# Nanobody design against a DUF3783 domain-containing protein

The target is a DUF3783 domain-containing protein from Amedibacterium intestinale.

Target sequence: MKHVLIYLGDETHKKEILEKICSELNLPHTFLDDEALNQSIGYLFQINGYHKKSSKESYHMSQDLMIFKEVEDEDILKLNNAIKENGIVMERKAMLTIHNQKWSLKDLLSEIIEEHAYFKNREELKEYLIQASHFKKDAYPFLIWKAFETSYQKAYITYTEEKDPDKLAKNLEDFKKILSNMKK

Starting nanobody, numbered sequentially like the target: QVQLVESGGGSVQAGGSLRLSCVASGDISSIYAMGWFRQAPGKEREGVAALITFLGVKYYADSVKGRFTVSLDNAKNTVYLQMNSLKPEDTALYYCAASLFGLGPLLEPEDYDYWGQGTQVTVSA

This is the structural model for those sequences.
């Protein structure tokens, strides 16, 4: 049966609006609290073979997430439009998969946050590389240009080859520092 | 080792719809992401849509957002590309791809380890 799980984190002000939207679209849904962070996605969807885990640890995460089980693409598009029309943003959405149903809500949300950060940093690096490709050698002192040239090559290699999220983020920041020296 | 077989290609008039299928076999438990790519004659292969099957997250090229949808049927080990509101510029050979890499497979061909042979989509004006 179709169902939507909604964890709001610090975005609890969205609850009333999302309740209205899901009800108007006939989308069965559940708002999750922080206790759900310890539970597998499979348990939260009440899938056979998944059981409630006991835990004494208490967690809170600030980011929101919507998870869809057996929700048609047409209904997801209607939901996205209604969310936008009501002036709210729900950036993190995932469908239930055979892989993620085994994960705790905490671990799944953490991995989605990390994946989005890697993607965002890689796109930002690409934008800076494009901007930097227009710099002219004769507009800068020799030593500044040589430092830039070295950093540009490293940034380009990072964009094309670096798979480690932490190294990508560091190399992006290093490149931005060099680019700040290219102004004036 | 992963094998990918695409199907569902064909000819359709502008404004029409097609649904592509990609059946995965072999060591599919290690697949992190599935992607759809396309290559028009004389052009470079470009990413169309990706599903991070490990996380359940989807990505789309700007040119197809709102028109194309990627989805997964776990029981059939099949990834679909639903293509609506088709345009002549969507004409291309469409490829399914799979990645075993653990983070950030995007709409870039170098992020993918296994490829299907492709299925032709032709959209006439």
């Amino acid at each position: 049966m179709k169902h939507v799980l909604i964890y709001l984190g610090d975005e609890t002000h969205k609850k009333e609006i999302l309740e209205k939207i899901c009800s108007e679209l006939n989308l069965p849904h559940t708002f999750l609290d922080d206790e759900a962070l310890n539970q597998s996605i499979g348990y939260l969807f009440q899938i056979n073979g998944y059981h409630k885990k006991s835990s004494k640890e208490s967690y809170h995460m600030s980011q929101d997430l919507m998870i869809f089980k057996e929700v048609e693409d047409e209904d997801i598009l209607k939901l996205n439009n209604a969310i936008k029309e009501n002036g709210i943003v729900m950036e993190r959405k995932a469908m239930l998969t055979i892989h993620n149903q085994k994960w705790s809500l905490k671990d799944l949300l953490s991995e989605i946050i990390e994946e989005h950060a890697y993607f965002k940093n890689r796109e930002e690096l690409k934008e800076y590389l494009i901007q930097a490709s227009h710099f002219k050698k004769d507009a800068y002192p020799f030593l500044i240009w040589k430092a830039f040239e070295t950093s540009y090559q490293k940034a380009y290699i990072t964009y094309t080859e670096e798979k480690d999220p932490d190294k990508l983020a560091k190399n992006l920041e290093d490149f931005k520092k060099i680019l700040s020296n290219m102004k004036k | 080792q992963v094998q990918l077989v695409e199907s569902g290609g064909g000819s359709v008039q502008a404004g029409g719809s097609l649904r592509l299928s990609c059946v995965a076999s072999g060591d599919i438990s290690s697949i992190y992401a599935m992607g759809w790519f396309r290559q028009a004659p004389g052009k470079e292969r470009e990413g169309v849509a990706a599903l991070i099957t490990f996380l359940g997250v989807k990505y789309y090229a700007d040119s197809v957002k709102g028109r194309f949808t990627v989805s997964l049927d776990n029981a059939k080990n099949t990834v679909y590309l639903q293509m609506n509101s088709l345009k002549p510029e969507d004409t291309a050979l469409y490829y399914c791809a799979a990645s075993l890499f653990g983070l950030g497979p995007l709409l870039e061909p170098e992020d993918y380890d296994y490829w299907g042979q492709g299925t032709q989509v032709t959209v006439s004006a």

All structures and effects on binding described here are computer predictions, not measurements.

## F54L/V57M/L103F

What comes of exchanging hydrophobic side chains in the binder's CDR2 and CDR3 loops? The variant is predicted to diminish binding sharply. Originally, binder F54, V57 and L103 rest against target H99, I112 and P165, respectively. The variant cannot be placed reliably, so its contacts offer no explanation.

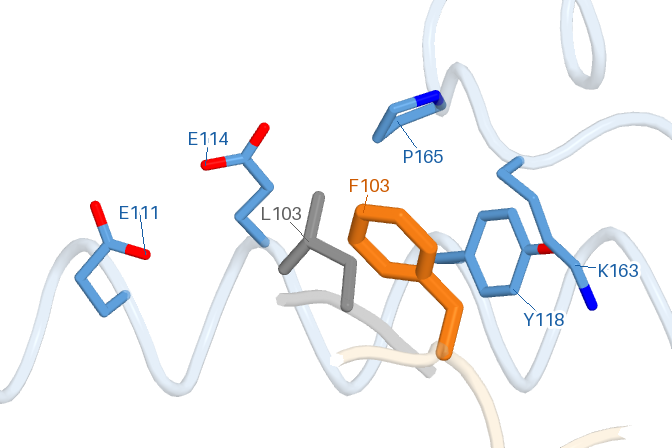
L103F overlaid on the earlier pose near target K163 and P165, with the old side chain gray, the new orange and target residues blue. Throughout, dashed lines are the polar contacts of just the one model drawn; the text counts only contacts that most of the models share.

## K58I

What if isoleucine replaces this CDR2 lysine? The variant is superior by the score and becomes the best design so far. Lysine only grazes target D73 and M95, whereas isoleucine settles against M95, probably a better match for that nonpolar side chain. The binder's framework also gains contacts, although its L51 leaves target M95.

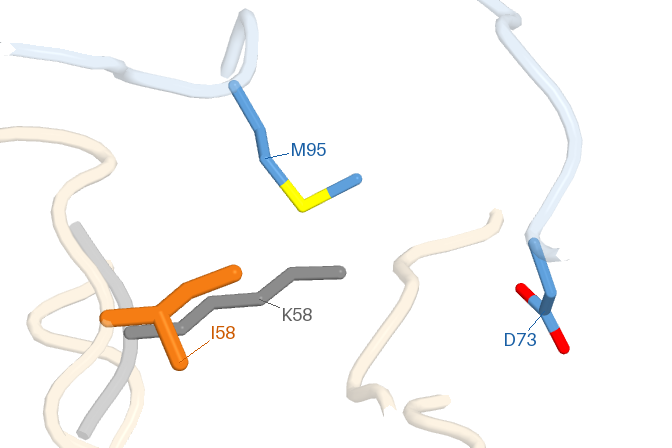
K58I beside target D73 and M95.

## I31R/L55V/V57R

How do arginines in CDR1 and CDR2 fare alongside a smaller residue at 55? By the model, the variant is far less likely to bind, and it has no dependable pose. Binder L55 had touched target W103, E111 and E115, and binder V57 target I112. A charge beside that isoleucine may be costly, but its effect is not isolated.

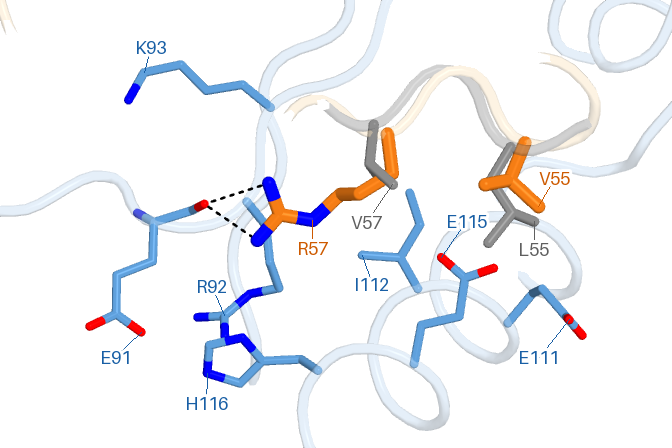
L55V/V57R near target K93, E111, I112 and E115.

## E110R

What does reversing a charge in CDR3 do? Predicted binding is essentially unchanged, and the replacement is not kept. The glutamate has no lasting partner, while arginine reaches target T160, a contact that apparently adds little.

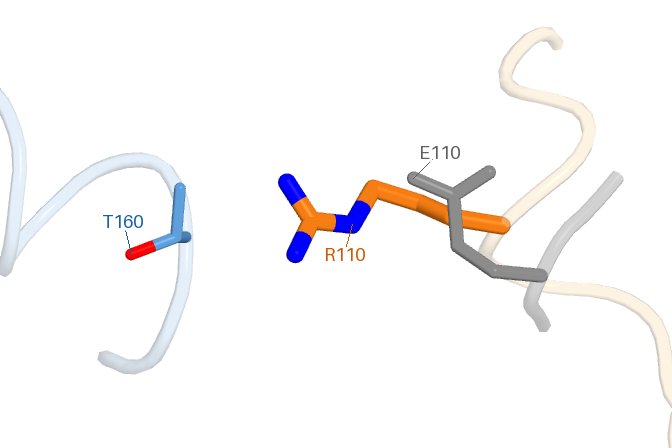
E110R beside target T160.

## I31R/I52W/L55W

What happens with arginine in CDR1 and two tryptophans in CDR2? The result is far inferior by the score, with no trustworthy pose. Binder I52 and L55 had both leaned on target E115, where large rings may not fit. Binder I31, whose backbone had hydrogen-bonded to target H99, also changes, leaving the cause open.

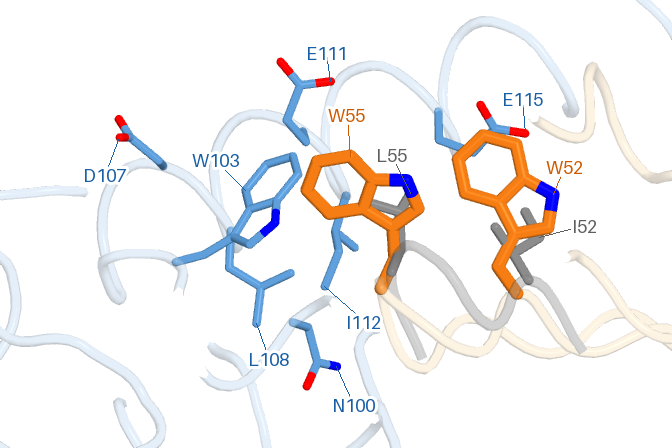
I52W/L55W overlaid on the earlier pose near target W103, E111 and E115.

## S29L/G56N/G104D

How does the design respond to leucine in CDR1 and side chains on two loop glycines? A steep drop in binding is predicted, and no credible pose emerges. Binder S29 and G104 had only skimmed the target, but G56 had formed a backbone-to-backbone hydrogen bond with target M95. That close approach may require glycine.

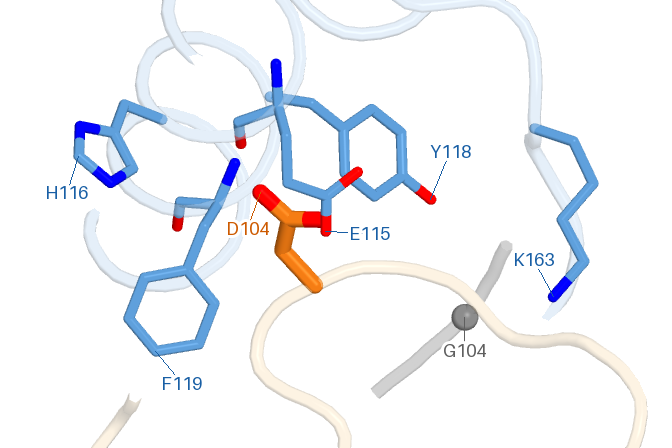
G104D overlaid on the earlier pose near target E115, Y118 and K163.

## I58M/L103R/E110R

What follows from methionine in CDR2 and two arginines in CDR3? The combination is predicted to boost binding, and all three are carried forward. Binder M58 extends beyond target M95 to F68, K93 and A94. Where binder L103 had brushed target K163, arginine forms salt bridges with target E111, E114 and E115, a plausible match for this acidic patch. Since E110R alone changes little, the other two probably matter more.

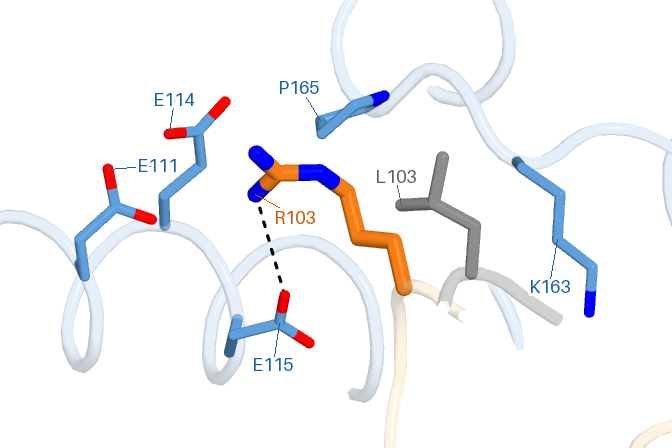
L103R near target E111, E114, E115 and P165.

## T53S/Y59D/D111N

What if CDR2 takes serine and aspartate while CDR3 gives up a negative charge? The model finds binding much less likely and cannot settle on a pose. Binder Y59 had rested on target F119, and binder D111 had formed salt bridges with target R122 and K163. Removing either the ring or the charge could be responsible, and T53S may contribute.

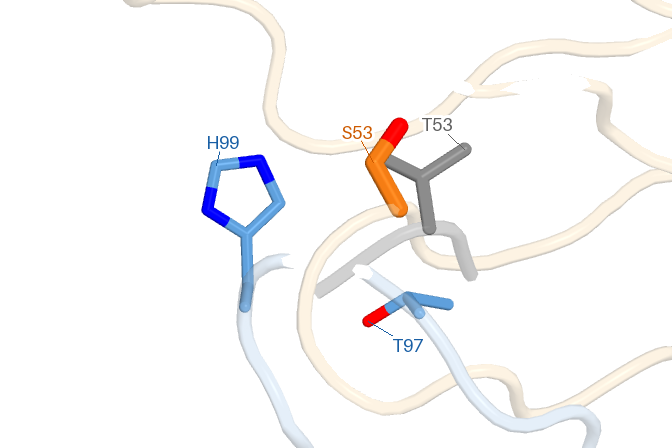
T53S beside target T97 and H99.

## F54R/L55T/P105G

How do two polar residues in CDR2 and a glycine in CDR3 perform? Superior by the score, this variant becomes the best design so far. Binder R54 retains phenylalanine's contact with target W103 and adds a salt bridge to target E111. Binder T55 keeps the backbone hydrogen bond to target N100 and gains a hydrogen bond to E115. Polar groups seem to suit these glutamates, although binder R103 and D111 each lose a salt bridge, and G105 may help by loosening its loop.

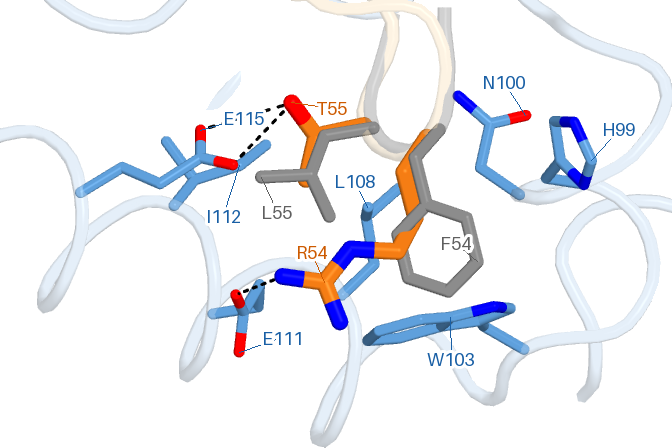
F54R/L55T near target N100, W103, E111 and E115.

## Y32F/T55L/R103L

What results from restoring two leucines and removing a CDR1 hydroxyl? These replacements are predicted to diminish binding. Binder L55 lacks threonine's hydrogen bond to target E115, and binder L103 cannot form salt bridges with target E111 and E114. Both leucines still touch the target, suggesting that nonpolar contact does not make up the difference.

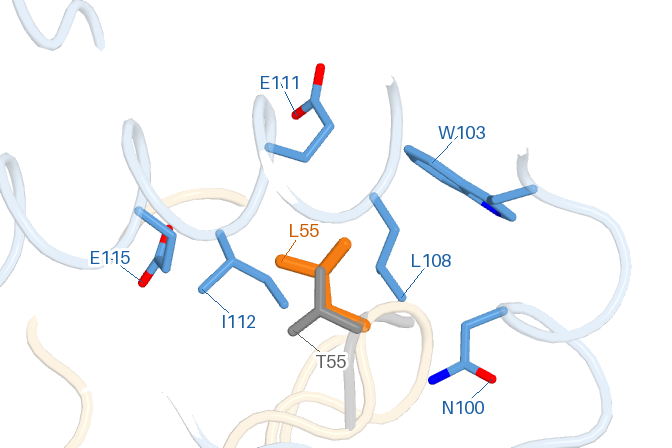
T55L near target N100, L108 and E115.

## V57L

What does one more carbon do at this CDR2 position? The variant is about level by the score, so valine stays. Valine sits against target I112, whereas leucine lightly touches it and several nearby residues. Gains and losses elsewhere may cancel.

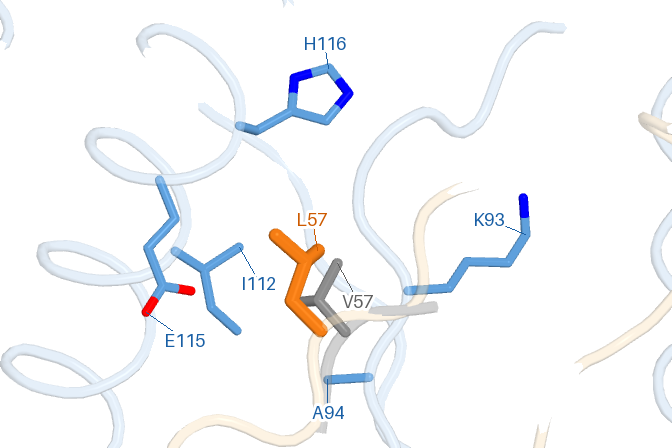
V57L near target I112, E115 and H116.

## R103W/G104S/D111W

What if CDR3 trades two charges for tryptophans and a glycine for serine? Binding becomes far less likely, by the model. Binder position 103 loses its salt bridges to target E111 and E114, and binder position 111 loses its bridge to target R122. The latter tryptophan reaches target T160 and K163, apparently poor compensation.

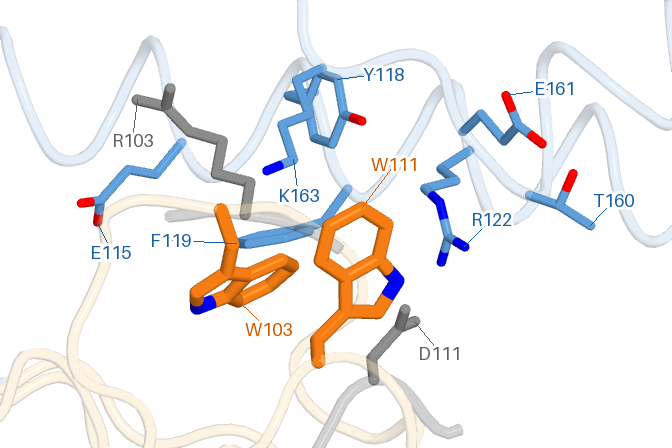
R103W/D111W near target F119, R122, T160 and K163.

## I52S/R54M/V57N

How does redistributing polar and nonpolar groups in CDR2 play out? By the score, the variant is greatly inferior. Binder S52 gives up isoleucine's close fit against target E115 and F119, and binder M54 loses the salt bridge to target E111. A new hydrogen bond from binder N57 to target E115 seems insufficient to offset this.

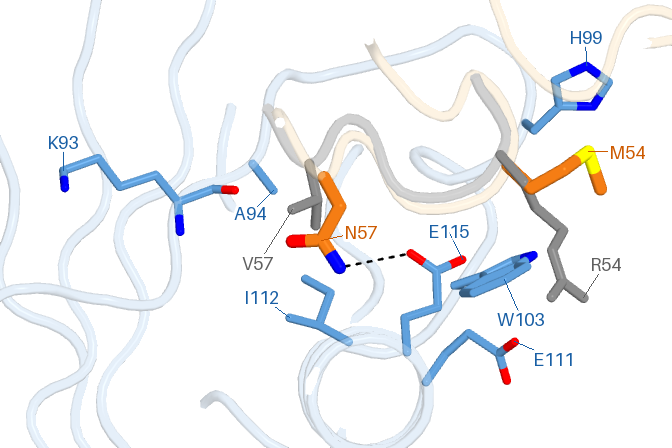
R54M/V57N near target H99, E111, I112 and E115.

## G102S

What is the effect of serine at this CDR3 glycine? The model rates the variant about equally likely to bind, and glycine stays. Either residue merely grazes target K163, while binder R103 loses contact with target F119 and P165 at little apparent cost.

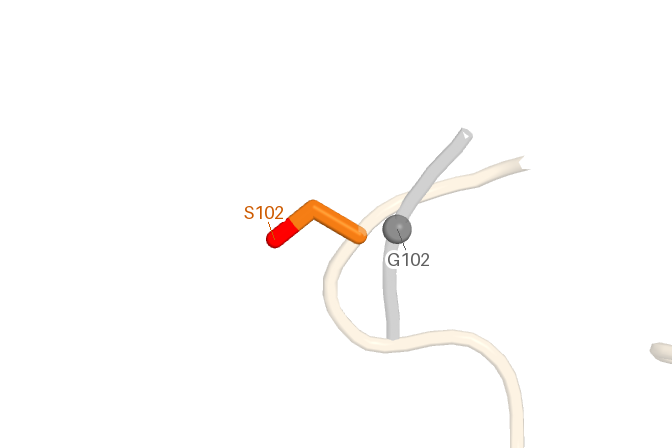
G102S, with no target residue near enough to draw.

## Y59M

What happens when methionine stands in for this CDR2 tyrosine? Predicted binding holds roughly steady, and tyrosine is retained. Both lie against target F119, suggesting that this contact does not require an aromatic ring.

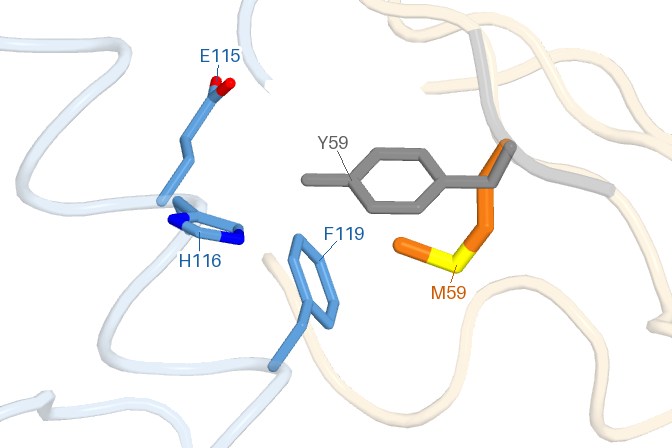
Y59M near target H116 and F119.

## R54Y/T55Y/R103I

How do two tyrosines in CDR2 and isoleucine in CDR3 compare? They are predicted to diminish binding greatly. The salt bridges from the binder's R54 and R103 vanish, although its Y55 hydrogen-bonds to target E111. Binder E108 also comes close to target E123, so repulsion may compound the lost attraction.

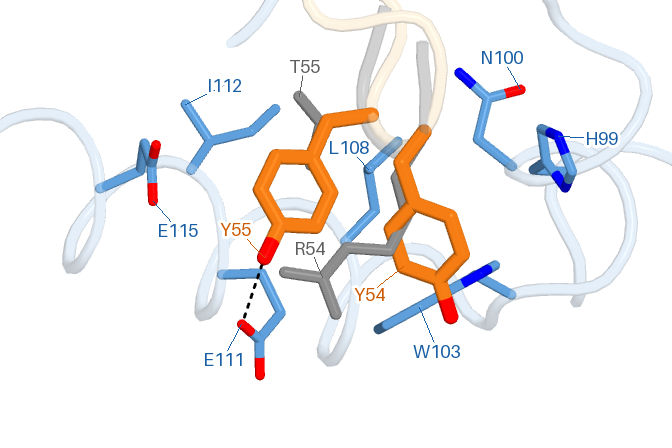
R54Y/T55Y near target H99, W103 and E111.

## I52A/R54N/D111E

What comes of shortening two CDR2 side chains and lengthening one in CDR3? This variant is inferior by the score. Binder A52 no longer reaches target F119, and binder N54 trades the salt bridge with target E111 for a backbone hydrogen bond to target N100. The binder's new glutamate pairs with target K163 instead of R122. The CDR2 losses plausibly outweigh the gains.

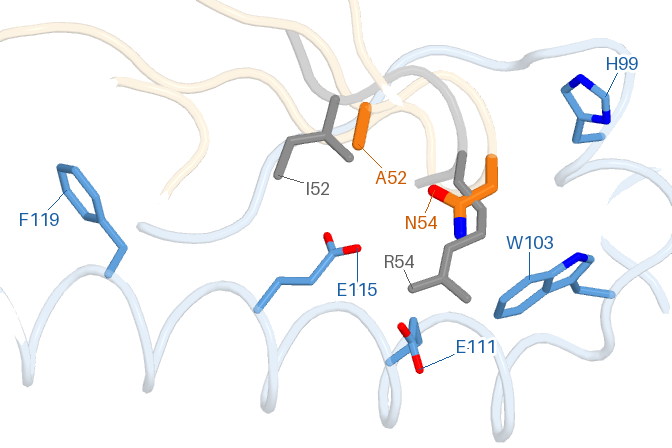
I52A/R54N near target E111, E115 and F119.

## V57L/L106G/D113A

What if leucine at 57 accompanies two smaller residues in CDR3? By the model, the variant is more likely to bind, and all three replacements are kept. Binder L57 now nestles against target E115, H116 and F119 as well as I112. Binder G106 largely releases target F119, while binder Y32 meets that ring and hydrogen-bonds to target E115. Binder position 113 has no stable contact before or after. Because V57L alone is neutral, the CDR3 replacements probably contribute, perhaps by letting the loops resettle.

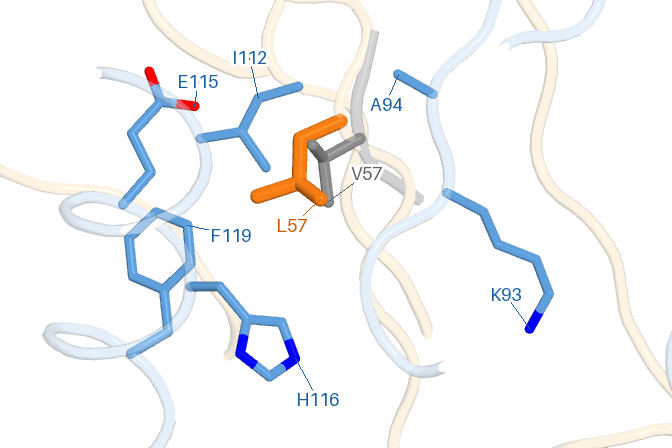
V57L near target I112, E115, H116 and F119.

## F54R/L55T/V57L/K58M/L103R/P105G/L106G/E110R/D113A

The best design overall carries these replacements and is far superior to the start by the score.

Its sequence: QVQLVESGGGSVQAGGSLRLSCVASGDISSIYAMGWFRQAPGKEREGVAALITRTGLMYYADSVKGRFTVSLDNAKNTVYLQMNSLKPEDTALYYCAASLFGRGGGLEPRDYAYWGQGTQVTVSA

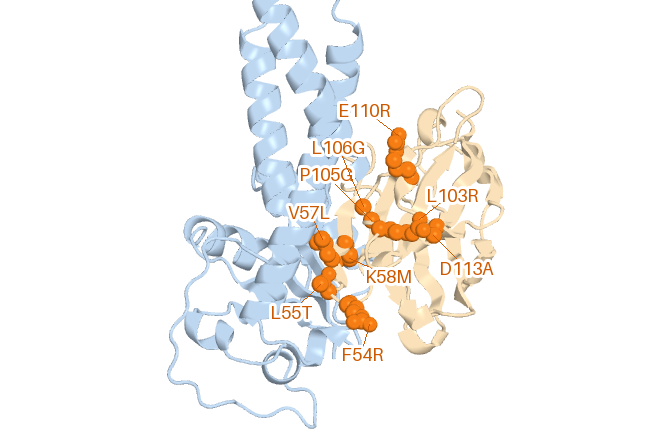
The whole final complex, with the target pale blue, the binder pale orange and side chains that differ from the start as orange spheres.

## What this target wants from a binder

The predictions favor an interface centered on CDR2, supported by CDR3 and by framework contacts around target D73 and L77. Hydrophobic side chains suit binder positions 52, 57 and 59, facing the target helix around I112 and F119. Methionine at binder 58 and glycine at 56 fit along the target strand from K93 to M95.

Near target E111, E114 and E115, the predictions favor threonine at binder 55 and arginines at 54 and 103. The arginines' salt bridges appear in intermediate designs but not in the final model, so their exact role is uncertain. Aspartate at binder 111 complements target R122.

The predictions disfavor combinations that remove these charges, put large rings at binder 55, shrink 52, replace G56, or introduce charge at 57 or 59. Each warning rests on replacements made together, so none can be pinned on a single position.